Side-chain replacements in a nanobody against an MPN domain-containing protein

The target was an MPN domain-containing protein from Sphingomonas.

Target sequence: MIDPLMIGLFAPISRAATEVAAFAYLDAGGRLLALRHVPSGEALRVEVPIRTIAGDALAFGADLVVMAHNHPSGDAEPSRDDLMATRRIATALEALGIRLVDHLVLAGDAVTSLRARGLI

Starting nanobody, numbered sequentially along the chain: QVQLQESGGGLVQAGGSLRLSCAASGSISDNNILGWYRQAPGKQRELVAAIYPFDFTTYANSVKGRFTISRDNAANTVYLQMNSLKPEDTAVYYCNVREFRLGRPNEDYWGQGTQVTVSS

The predicted pose of the binder on its target:
């Protein structure tokens, strides 16, 4: 089940003309501490900004992270690069005691949850 | 612990404008989602607009570009500016305050509703 709170929070990037990623940083109780957007490009495919994500998570005091990105194509199916980037981000955060709760792929009104799909 | 009172509804001709107000009696925290919902006769209640923590806003596709949600912290009030009204906007409009908390639903507070009727 996709959490409706996360769909609403990430709705602005679903309309972006290029790929954009966003990261929600939350405390242990699930309260939102910050929301960050990562500029477009092939960040999730070629170079994952793990140092930035981990640094932000520590600076905000996050215990939980939810990430999302959009597919301008309209296809919400996660790519292999999406899966690889997700695992790398999750591994780095776990080493810091921070949990990557989910990764949402947004394509117009379509949403895919990697957590719900068993992919993370 | 929050009581909500909507006002500003009424009868308006198509193409007209209305501004709904929702006065809260009690504290609204920075970690609350502030929303407007509507319910037309025979239909389910639907989200119209919401303000998330850090002032991120979302809108239903059917109202995007025509409606604007805002808040006045000093007045402890949430507004819905409705422009270019259509007969299909006819509904009872409800104010909602909800705690933003991932993984655990928290208290929802609802107003009594205000009728908006748009004549053709």

All structures and effects on binding were obtained by computation, and none was measured in an experiment.

The first design changed nanobody phenylalanine 54 to arginine, tyrosine 59 to histidine, phenylalanine 100 to methionine and arginine 101 to aspartate. In CDR2, Phe54 had rested on target Leu32, Leu33 and Ala34, while Tyr59 had no consistent contact. In CDR3, Phe100 had touched target Leu5, Met6, Leu9 and Leu32, and Arg101 had hydrogen-bonded to the backbone of target Gly29, near the like-charged target Arg31. Predicted binding was reduced, so the starting nanobody remained the parent sequence. The variant could not be placed reliably, perhaps because arginine at 54 brought charge onto a nonpolar patch.

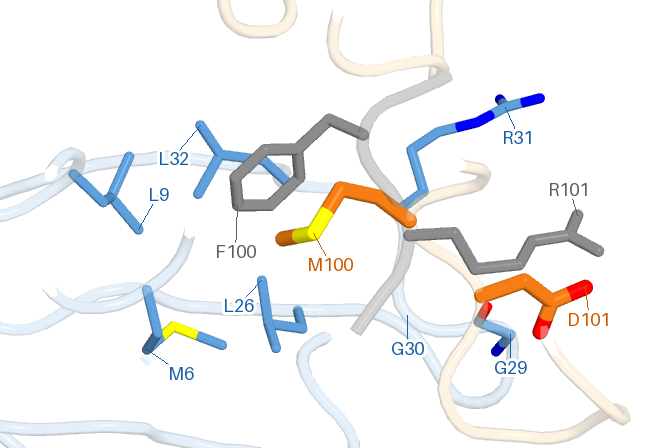
Phenylalanine 100 to methionine and arginine 101 to aspartate near target Met6, Leu9 and Arg31, with old side chains gray, new ones orange and target residues blue. These views use one predicted model apiece and draw its polar contacts as dashes; the discussion ignores those that don't recur across predictions.

The next design changed asparagine 31 to valine, tyrosine 52 to isoleucine and arginine 101 to leucine. Asn31, in CDR1, had touched target Arg31 and hydrogen-bonded to the backbone of target Leu32, while Tyr52 had lain against Gly8 and Leu9 of a target helix. Weaker binding was computed, and the parent sequence stayed. No dependable pose emerged, possibly because valine and leucine side chains cannot form hydrogen bonds.

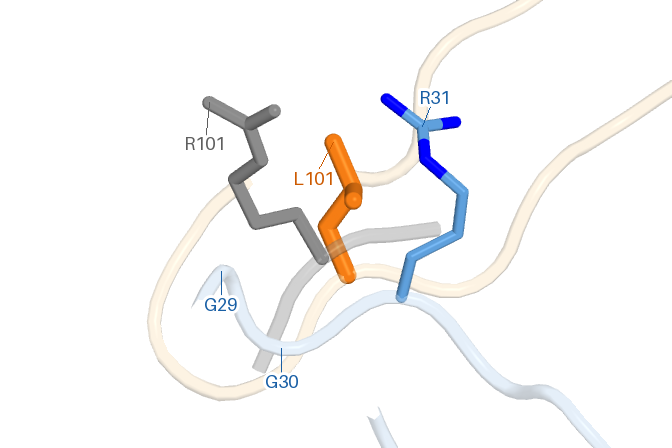
Arginine 101 to leucine beside target Gly29, Gly30 and Arg31.

Another design changed proline 53 to methionine, phenylalanine 54 to serine, phenylalanine 56 to leucine and phenylalanine 100 to arginine. The first three had covered target Leu32 through Leu35, and Phe100 had sat among target leucines. Incorporating these replacements was predicted to reduce affinity, and they were dropped. The pose was uncertain, but burying arginine among leucines would probably be costly.

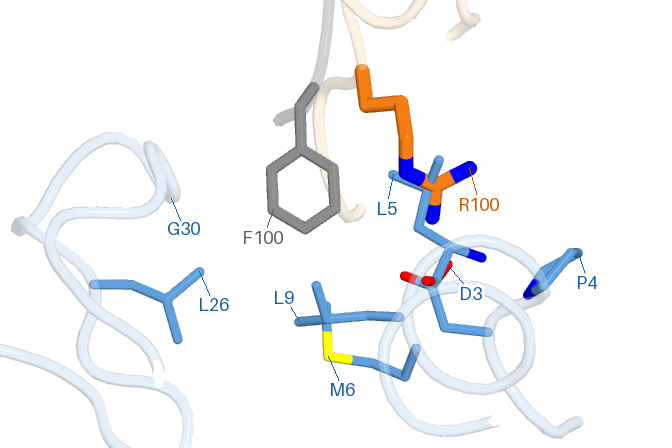
Phenylalanine 100 to arginine, overlaid on the parent pose, near target Leu5, Met6 and Leu9.

Asparagine 31 to tyrosine, isoleucine 33 to threonine and arginine 98 to serine came next. Asn31 had met target Arg31 and Leu32, while Ile33 had grazed target Leu5 and Arg98 had leaned on it. Of the two, the parent sequence was the better predicted binder and was kept. The variant found no reliable position, and threonine and serine may have left target Leu5 poorly covered.

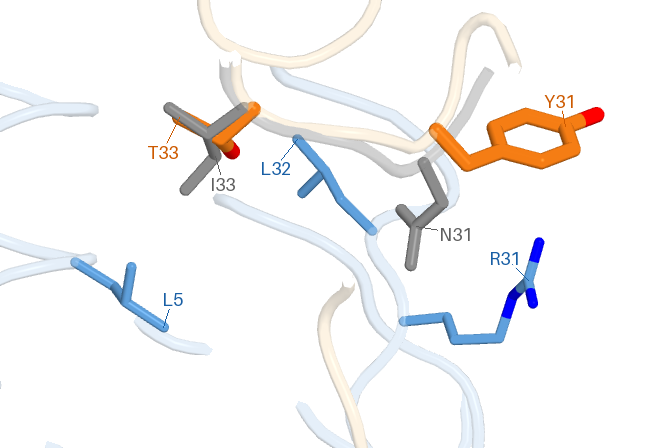
Asparagine 31 to tyrosine and isoleucine 33 to threonine, overlaid on the parent pose, near target Leu5, Arg31 and Leu32.

The following design combined tyrosine 52 to asparagine, proline 53 to tryptophan, phenylalanine 54 to tryptophan and arginine 101 to leucine. The CDR2 residues had spanned target Gly8, Leu9 and Leu32 through Ala34, and Arg101 had bonded to target Gly29. Modelled binding fell, leaving the parent sequence in place. The pose was unresolved; adjacent tryptophans may have been too bulky.

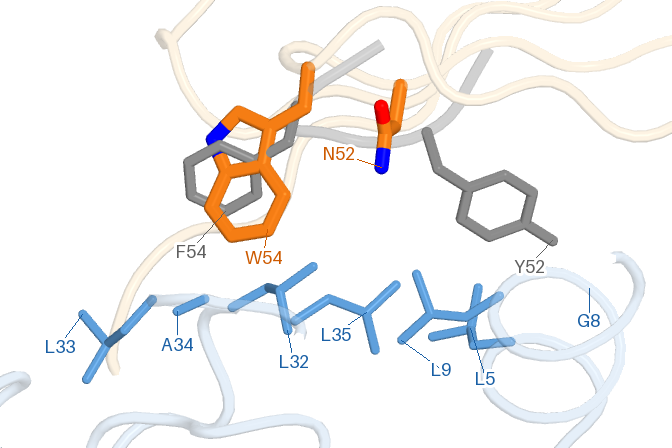
Phenylalanine 54 to tryptophan and tyrosine 52 to asparagine, overlaid on the parent pose, near target Gly8, Leu9 and Leu32.

Tyrosine 52 to phenylalanine was then paired with leucine 102 to isoleucine. Tyr52 had touched target Gly8 and Leu9. Leu102, in CDR3, had nestled among target Asp3, Met6, Leu26, Gly30 and Val101, with a backbone-to-backbone hydrogen bond to that glycine. The pair gave weaker computed binding and was set aside. No trustworthy pose resulted, and the contacts did not explain why such conservative replacements fared poorly.

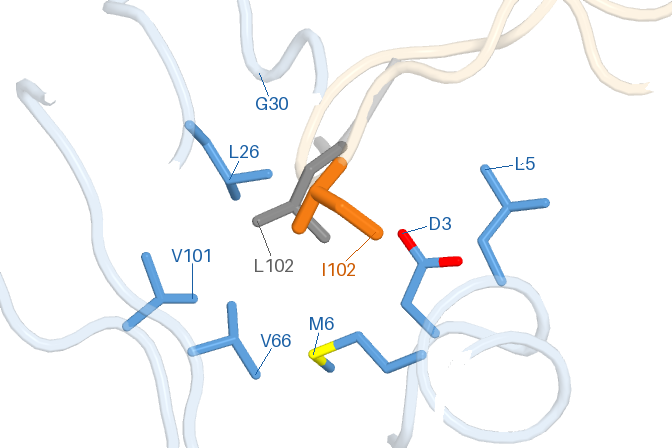
Leucine 102 to isoleucine among target Met6, Leu26 and Val101.

Another pair, tyrosine 52 to serine and leucine 102 to valine, altered the same contacts with the target helix and the pocket around target Met6. These replacements were expected to lower affinity and were not retained. The pose was uncertain, but both side chains were smaller and probably left nonpolar surface uncovered.

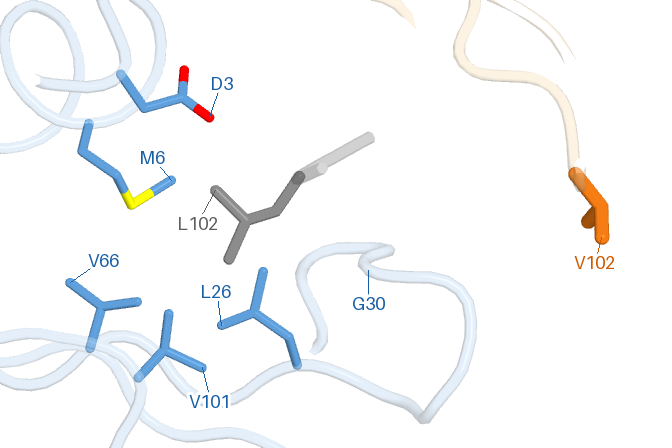
Leucine 102 to valine, overlaid on the parent pose, near target Met6, Leu26 and Val101.

The next design changed tyrosine 52 to glycine, phenylalanine 100 to leucine and leucine 102 to phenylalanine. Together the old residues had covered target Leu5, Met6, Gly8 and Leu9. Between parent and variant, the prediction favored the parent sequence, which stayed. The variant lacked a credible pose; losing the rings at 52 and 100 may have opened gaps, or the new ring may have crowded the pocket.

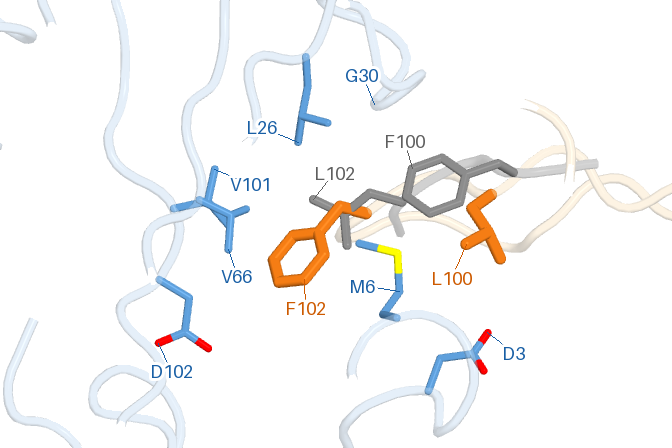
Leucine 102 to phenylalanine and phenylalanine 100 to leucine near target Met6, Leu26 and Val101.

Asparagine 31 to tyrosine, phenylalanine 54 to tryptophan and threonine 57 to leucine followed. Asn31 and Phe54 had both met target Leu32, and Thr57 had brushed target Pro12. Predicted binding declined, and the parent sequence was kept. No pose was dependable, perhaps because larger rings crowded the target around Leu32.

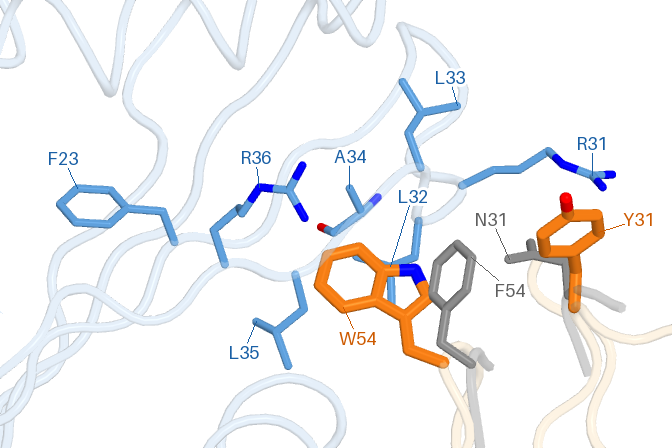
Phenylalanine 54 to tryptophan and asparagine 31 to tyrosine, overlaid on the parent pose, near target Arg31, Leu32 and Ala34.

A further design changed phenylalanine 54 to tryptophan, phenylalanine 100 to leucine and glycine 103 to glutamate. Both phenylalanines had touched target Leu32, and Gly103 had skimmed target Asp3. The computation gave weaker binding, so the design was discarded. Its placement was unreliable; besides the altered packing, the glutamate might have been repelled by target Asp3.

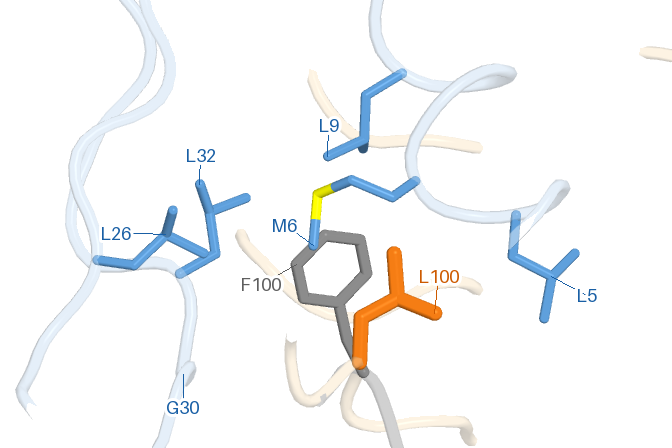
Phenylalanine 100 to leucine among target Leu5, Met6, Leu9 and Leu32.

Proline 53 to methionine, phenylalanine 54 to tryptophan, phenylalanine 56 to tryptophan and arginine 98 to glycine were tried together. The CDR2 residues had lined target Leu32 through Leu35, and Arg98 had touched target Leu5. The set was predicted to reduce affinity and was dropped. Like every design with Trp54, it had no reliable pose, which hinted at limited room there.

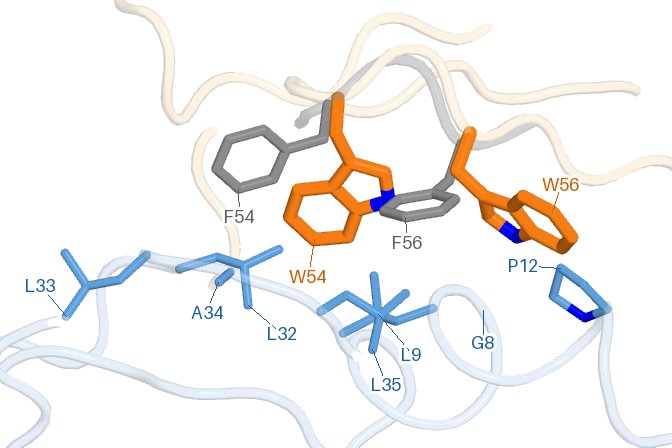
Phenylalanines 56 and 54 to tryptophan, overlaid on the parent pose, near target Leu9, Leu32 and Leu35.

The next design paired tyrosine 52 to phenylalanine with phenylalanine 54 to leucine. The old rings had rested on target Gly8 and Leu9 and on target Leu32 through Ala34, respectively. Of the two, the variant was the better predicted binder, and it became the parent sequence. Phe52 kept the helix contacts, while Leu54 touched only target Leu32. Nanobody Phe56 gained target Leu9 and Phe100 gained target Leu26, although Asn31 lost its hydrogen bond and Pro53 its contact with target Leu32. A smaller residue at 54 may have let the loops settle differently, since Phe52 had already appeared in a losing design.

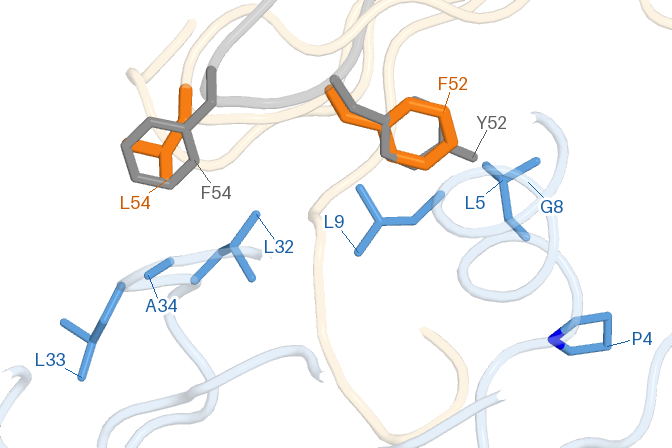
Tyrosine 52 to phenylalanine and phenylalanine 54 to leucine near target Gly8, Leu9 and Leu32.

Asparagine 31 to glutamine, isoleucine 33 to valine and leucine 102 to isoleucine came next. In this parent, Asn31 had touched target Arg31, Ile33 target Leu5, and Leu102 target Ile2, Met6 and Val101. Predicted binding improved, and all three were carried forward. Gln31 restored the hydrogen bond to the backbone of target Leu32, and Val33 only grazed target Leu5. Ile102 fitted against target Leu5, Met6 and Leu26 and bonded backbone to backbone with target Gly30. Nanobody Pro53 regained target Leu32, while Arg104 touched target Gly29 and hydrogen-bonded to the backbone of target Ala28. These gains apparently outweighed the loss of Phe56 from target Leu9 and of Phe100 from target Met6 and Leu26. Phe52 and Ile102 had lost as a pair earlier, so their value seemed to depend on the surrounding sequence.

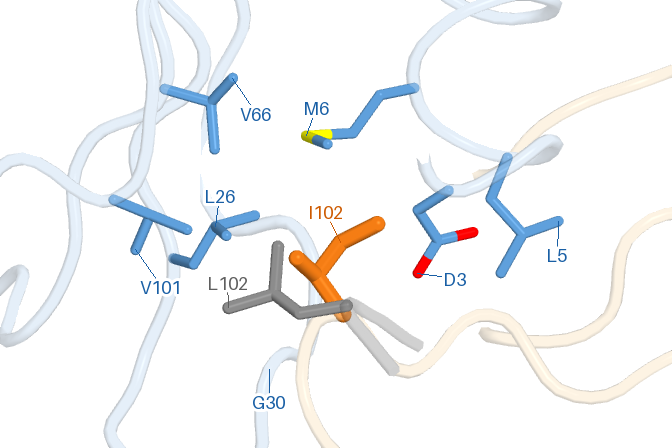
Leucine 102 to isoleucine among target Leu5, Met6, Leu26 and Gly30.

The following design changed glutamine 31 to asparagine and aspartate 55 to glycine. Gln31 had engaged target Arg31 and Leu32, while Asp55 had no consistent contact. Much weaker binding was computed, and the parent sequence stayed. The pose was unresolved. Because earlier parents had tolerated Asn31, the glycine was the likelier cause, perhaps through loosening CDR2.

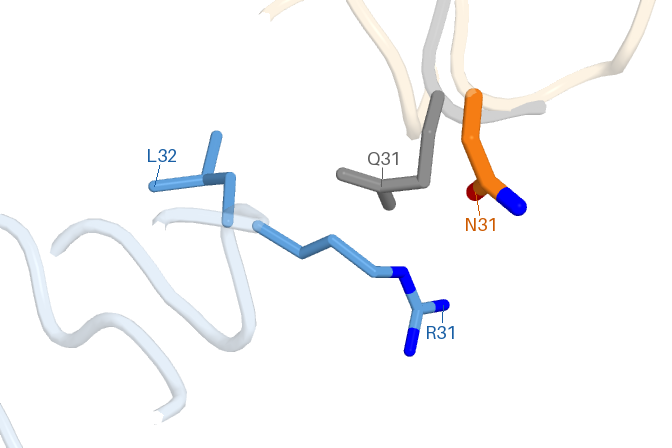
Glutamine 31 to asparagine, overlaid on the parent pose, beside target Arg31 and Leu32.

Proline 53 to arginine was then paired with threonine 57 to arginine. Pro53 had rested on target Leu32, and Thr57 had brushed target Pro12. These replacements were predicted to reduce affinity sharply and were rejected. No credible pose remained, plausibly because long charged side chains suited this nonpolar surface poorly and CDR2 lost the proline's rigidity.

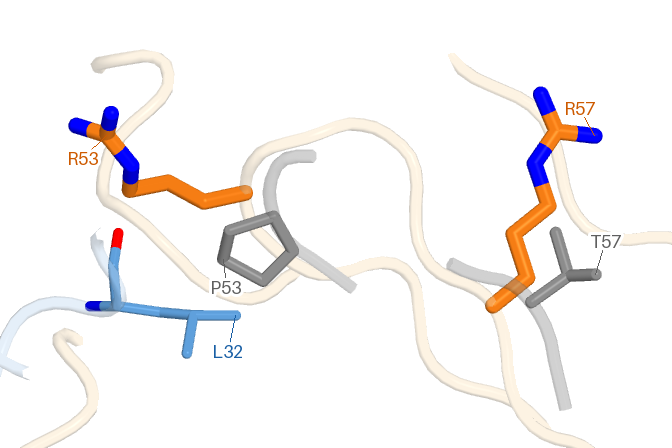
Proline 53 to arginine and threonine 57 to arginine, with target Leu32.

Another design changed phenylalanine 52 to valine and arginine 101 to tyrosine. Phe52 had covered target Gly8 and Leu9, while Arg101 had only light contact with target Asp3, Leu5, Gly29 and Gly30. Of the two, the parent sequence was by far the better predicted binder and was retained. The variant could not be placed reliably. Valine may have lacked the flat face needed over target Gly8, which has no side chain.

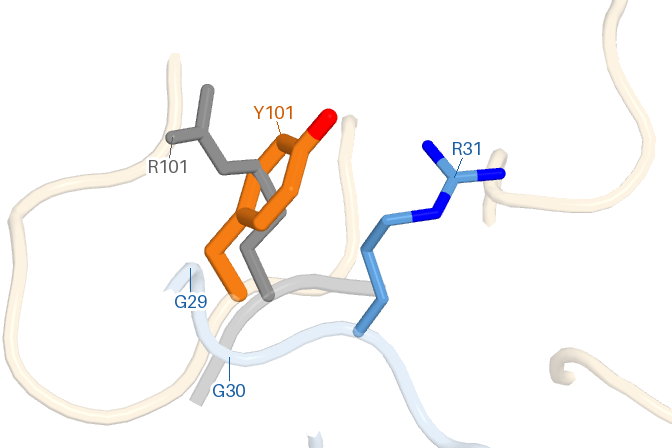
Arginine 101 to tyrosine beside target Gly29, Gly30 and Arg31.

Asparagine 32 to aspartate and phenylalanine 56 to valine followed. Nanobody Asn32 had no consistent contact, and Phe56 had rested on target Leu35. Modelled binding improved, making this the new parent sequence. Asp32 made no lasting contact either, but Val56 lay against target Leu9. Nanobody Glu99 recovered a salt bridge with target Arg31 seen in the starting complex, although nanobody Lys64 approached the like-charged target Arg15. Compact packing on the helix and the salt bridge may both have helped.

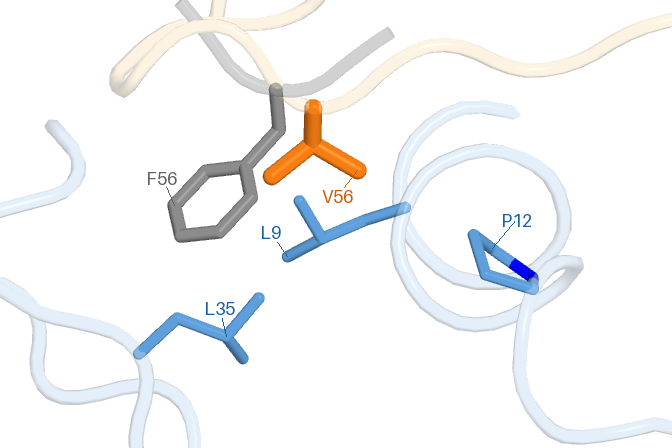
Phenylalanine 56 to valine near target Leu9, Pro12 and Leu35.

The next design changed glutamine 31 to asparagine, threonine 58 to asparagine, arginine 98 to lysine and glutamate 107 to tyrosine. Gln31 had engaged target Arg31 and Leu32, Thr58 had hydrogen-bonded to the backbone of target Gly8, Arg98 had grazed target Leu5, and Glu107 had no consistent contact. Tighter binding was computed, and all four were adopted. Asn31 kept the contact with target Arg31 but lost the hydrogen bond, Asn58 preserved the bond to target Gly8, and Tyr107 made no lasting contact. Lys98 pressed against target Leu5, probably through its hydrocarbon stem, though no single replacement could be credited.

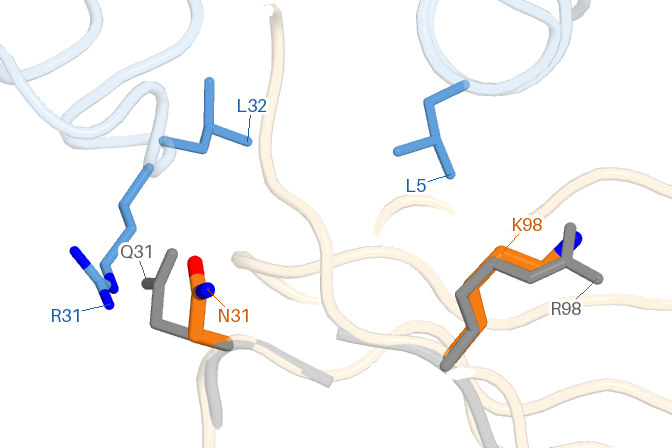
Glutamine 31 to asparagine and arginine 98 to lysine near target Leu5, Arg31 and Leu32.

Valine 33 to aspartate was then paired with valine 56 to phenylalanine. Val33 had grazed target Leu5, and Val56 had lain against target Leu9. The pair was predicted to reduce affinity greatly, and the parent sequence stayed. No dependable pose emerged. Earlier parents had carried Phe56, so a charge beside target Leu5 seemed the likelier problem.

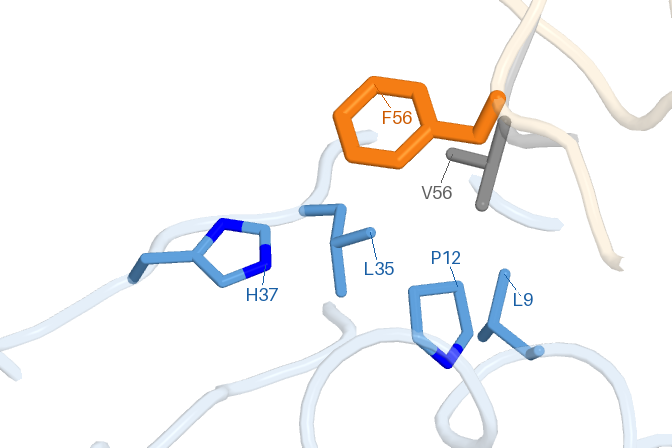
Valine 56 to phenylalanine, overlaid on the parent pose, near target Leu9, Pro12 and Leu35.

The best design overall was that parent sequence, which had a confidently modelled interface and far better predicted binding than the start. It differed from the starting nanobody by Asp32, Val33, Phe52, Leu54, Val56, Asn58, Lys98, Ile102 and Tyr107.

Final sequence: QVQLQESGGGLVQAGGSLRLSCAASGSISDNDVLGWYRQAPGKQRELVAAIFPLDVTNYANSVKGRFTISRDNAANTVYLQMNSLKPEDTAVYYCNVKEFRIGRPNYDYWGQGTQVTVSS

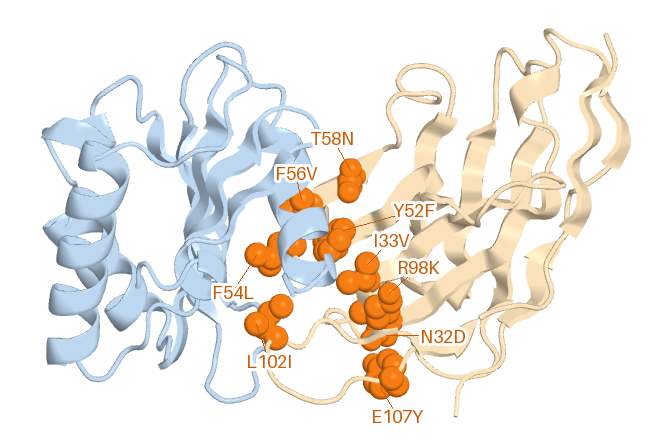
The whole final complex, with the target pale blue, the nanobody pale orange and side chains that differ from the start as orange spheres.

The predictions favored close nonpolar coverage of target Leu5, Met6, Gly8, Leu9, Leu26 and Leu32. On the nanobody, that meant aromatic rings at 52 and 100, proline at 53, and modest aliphatic side chains at 54, 56 and 102, with the stem of Lys98 against target Leu5. Polar contacts completed the interface: Glu99 paired with target Arg31, which Asn31 also touched, while Asn58, Arg101, Ile102 and Arg104 hydrogen-bonded to the target backbone at Gly8, Gly29, Gly30 and Ala28, respectively.

The predictions disfavored designs with tryptophan in CDR2, a nonaromatic residue at 52, a charge at 33, 53, 54 or 100, glycine at 55, or any tested replacement of Phe100 or Arg101. Because replacements always came in groups, these preferences were inferences from combinations, and even conservative replacements fared differently in different company.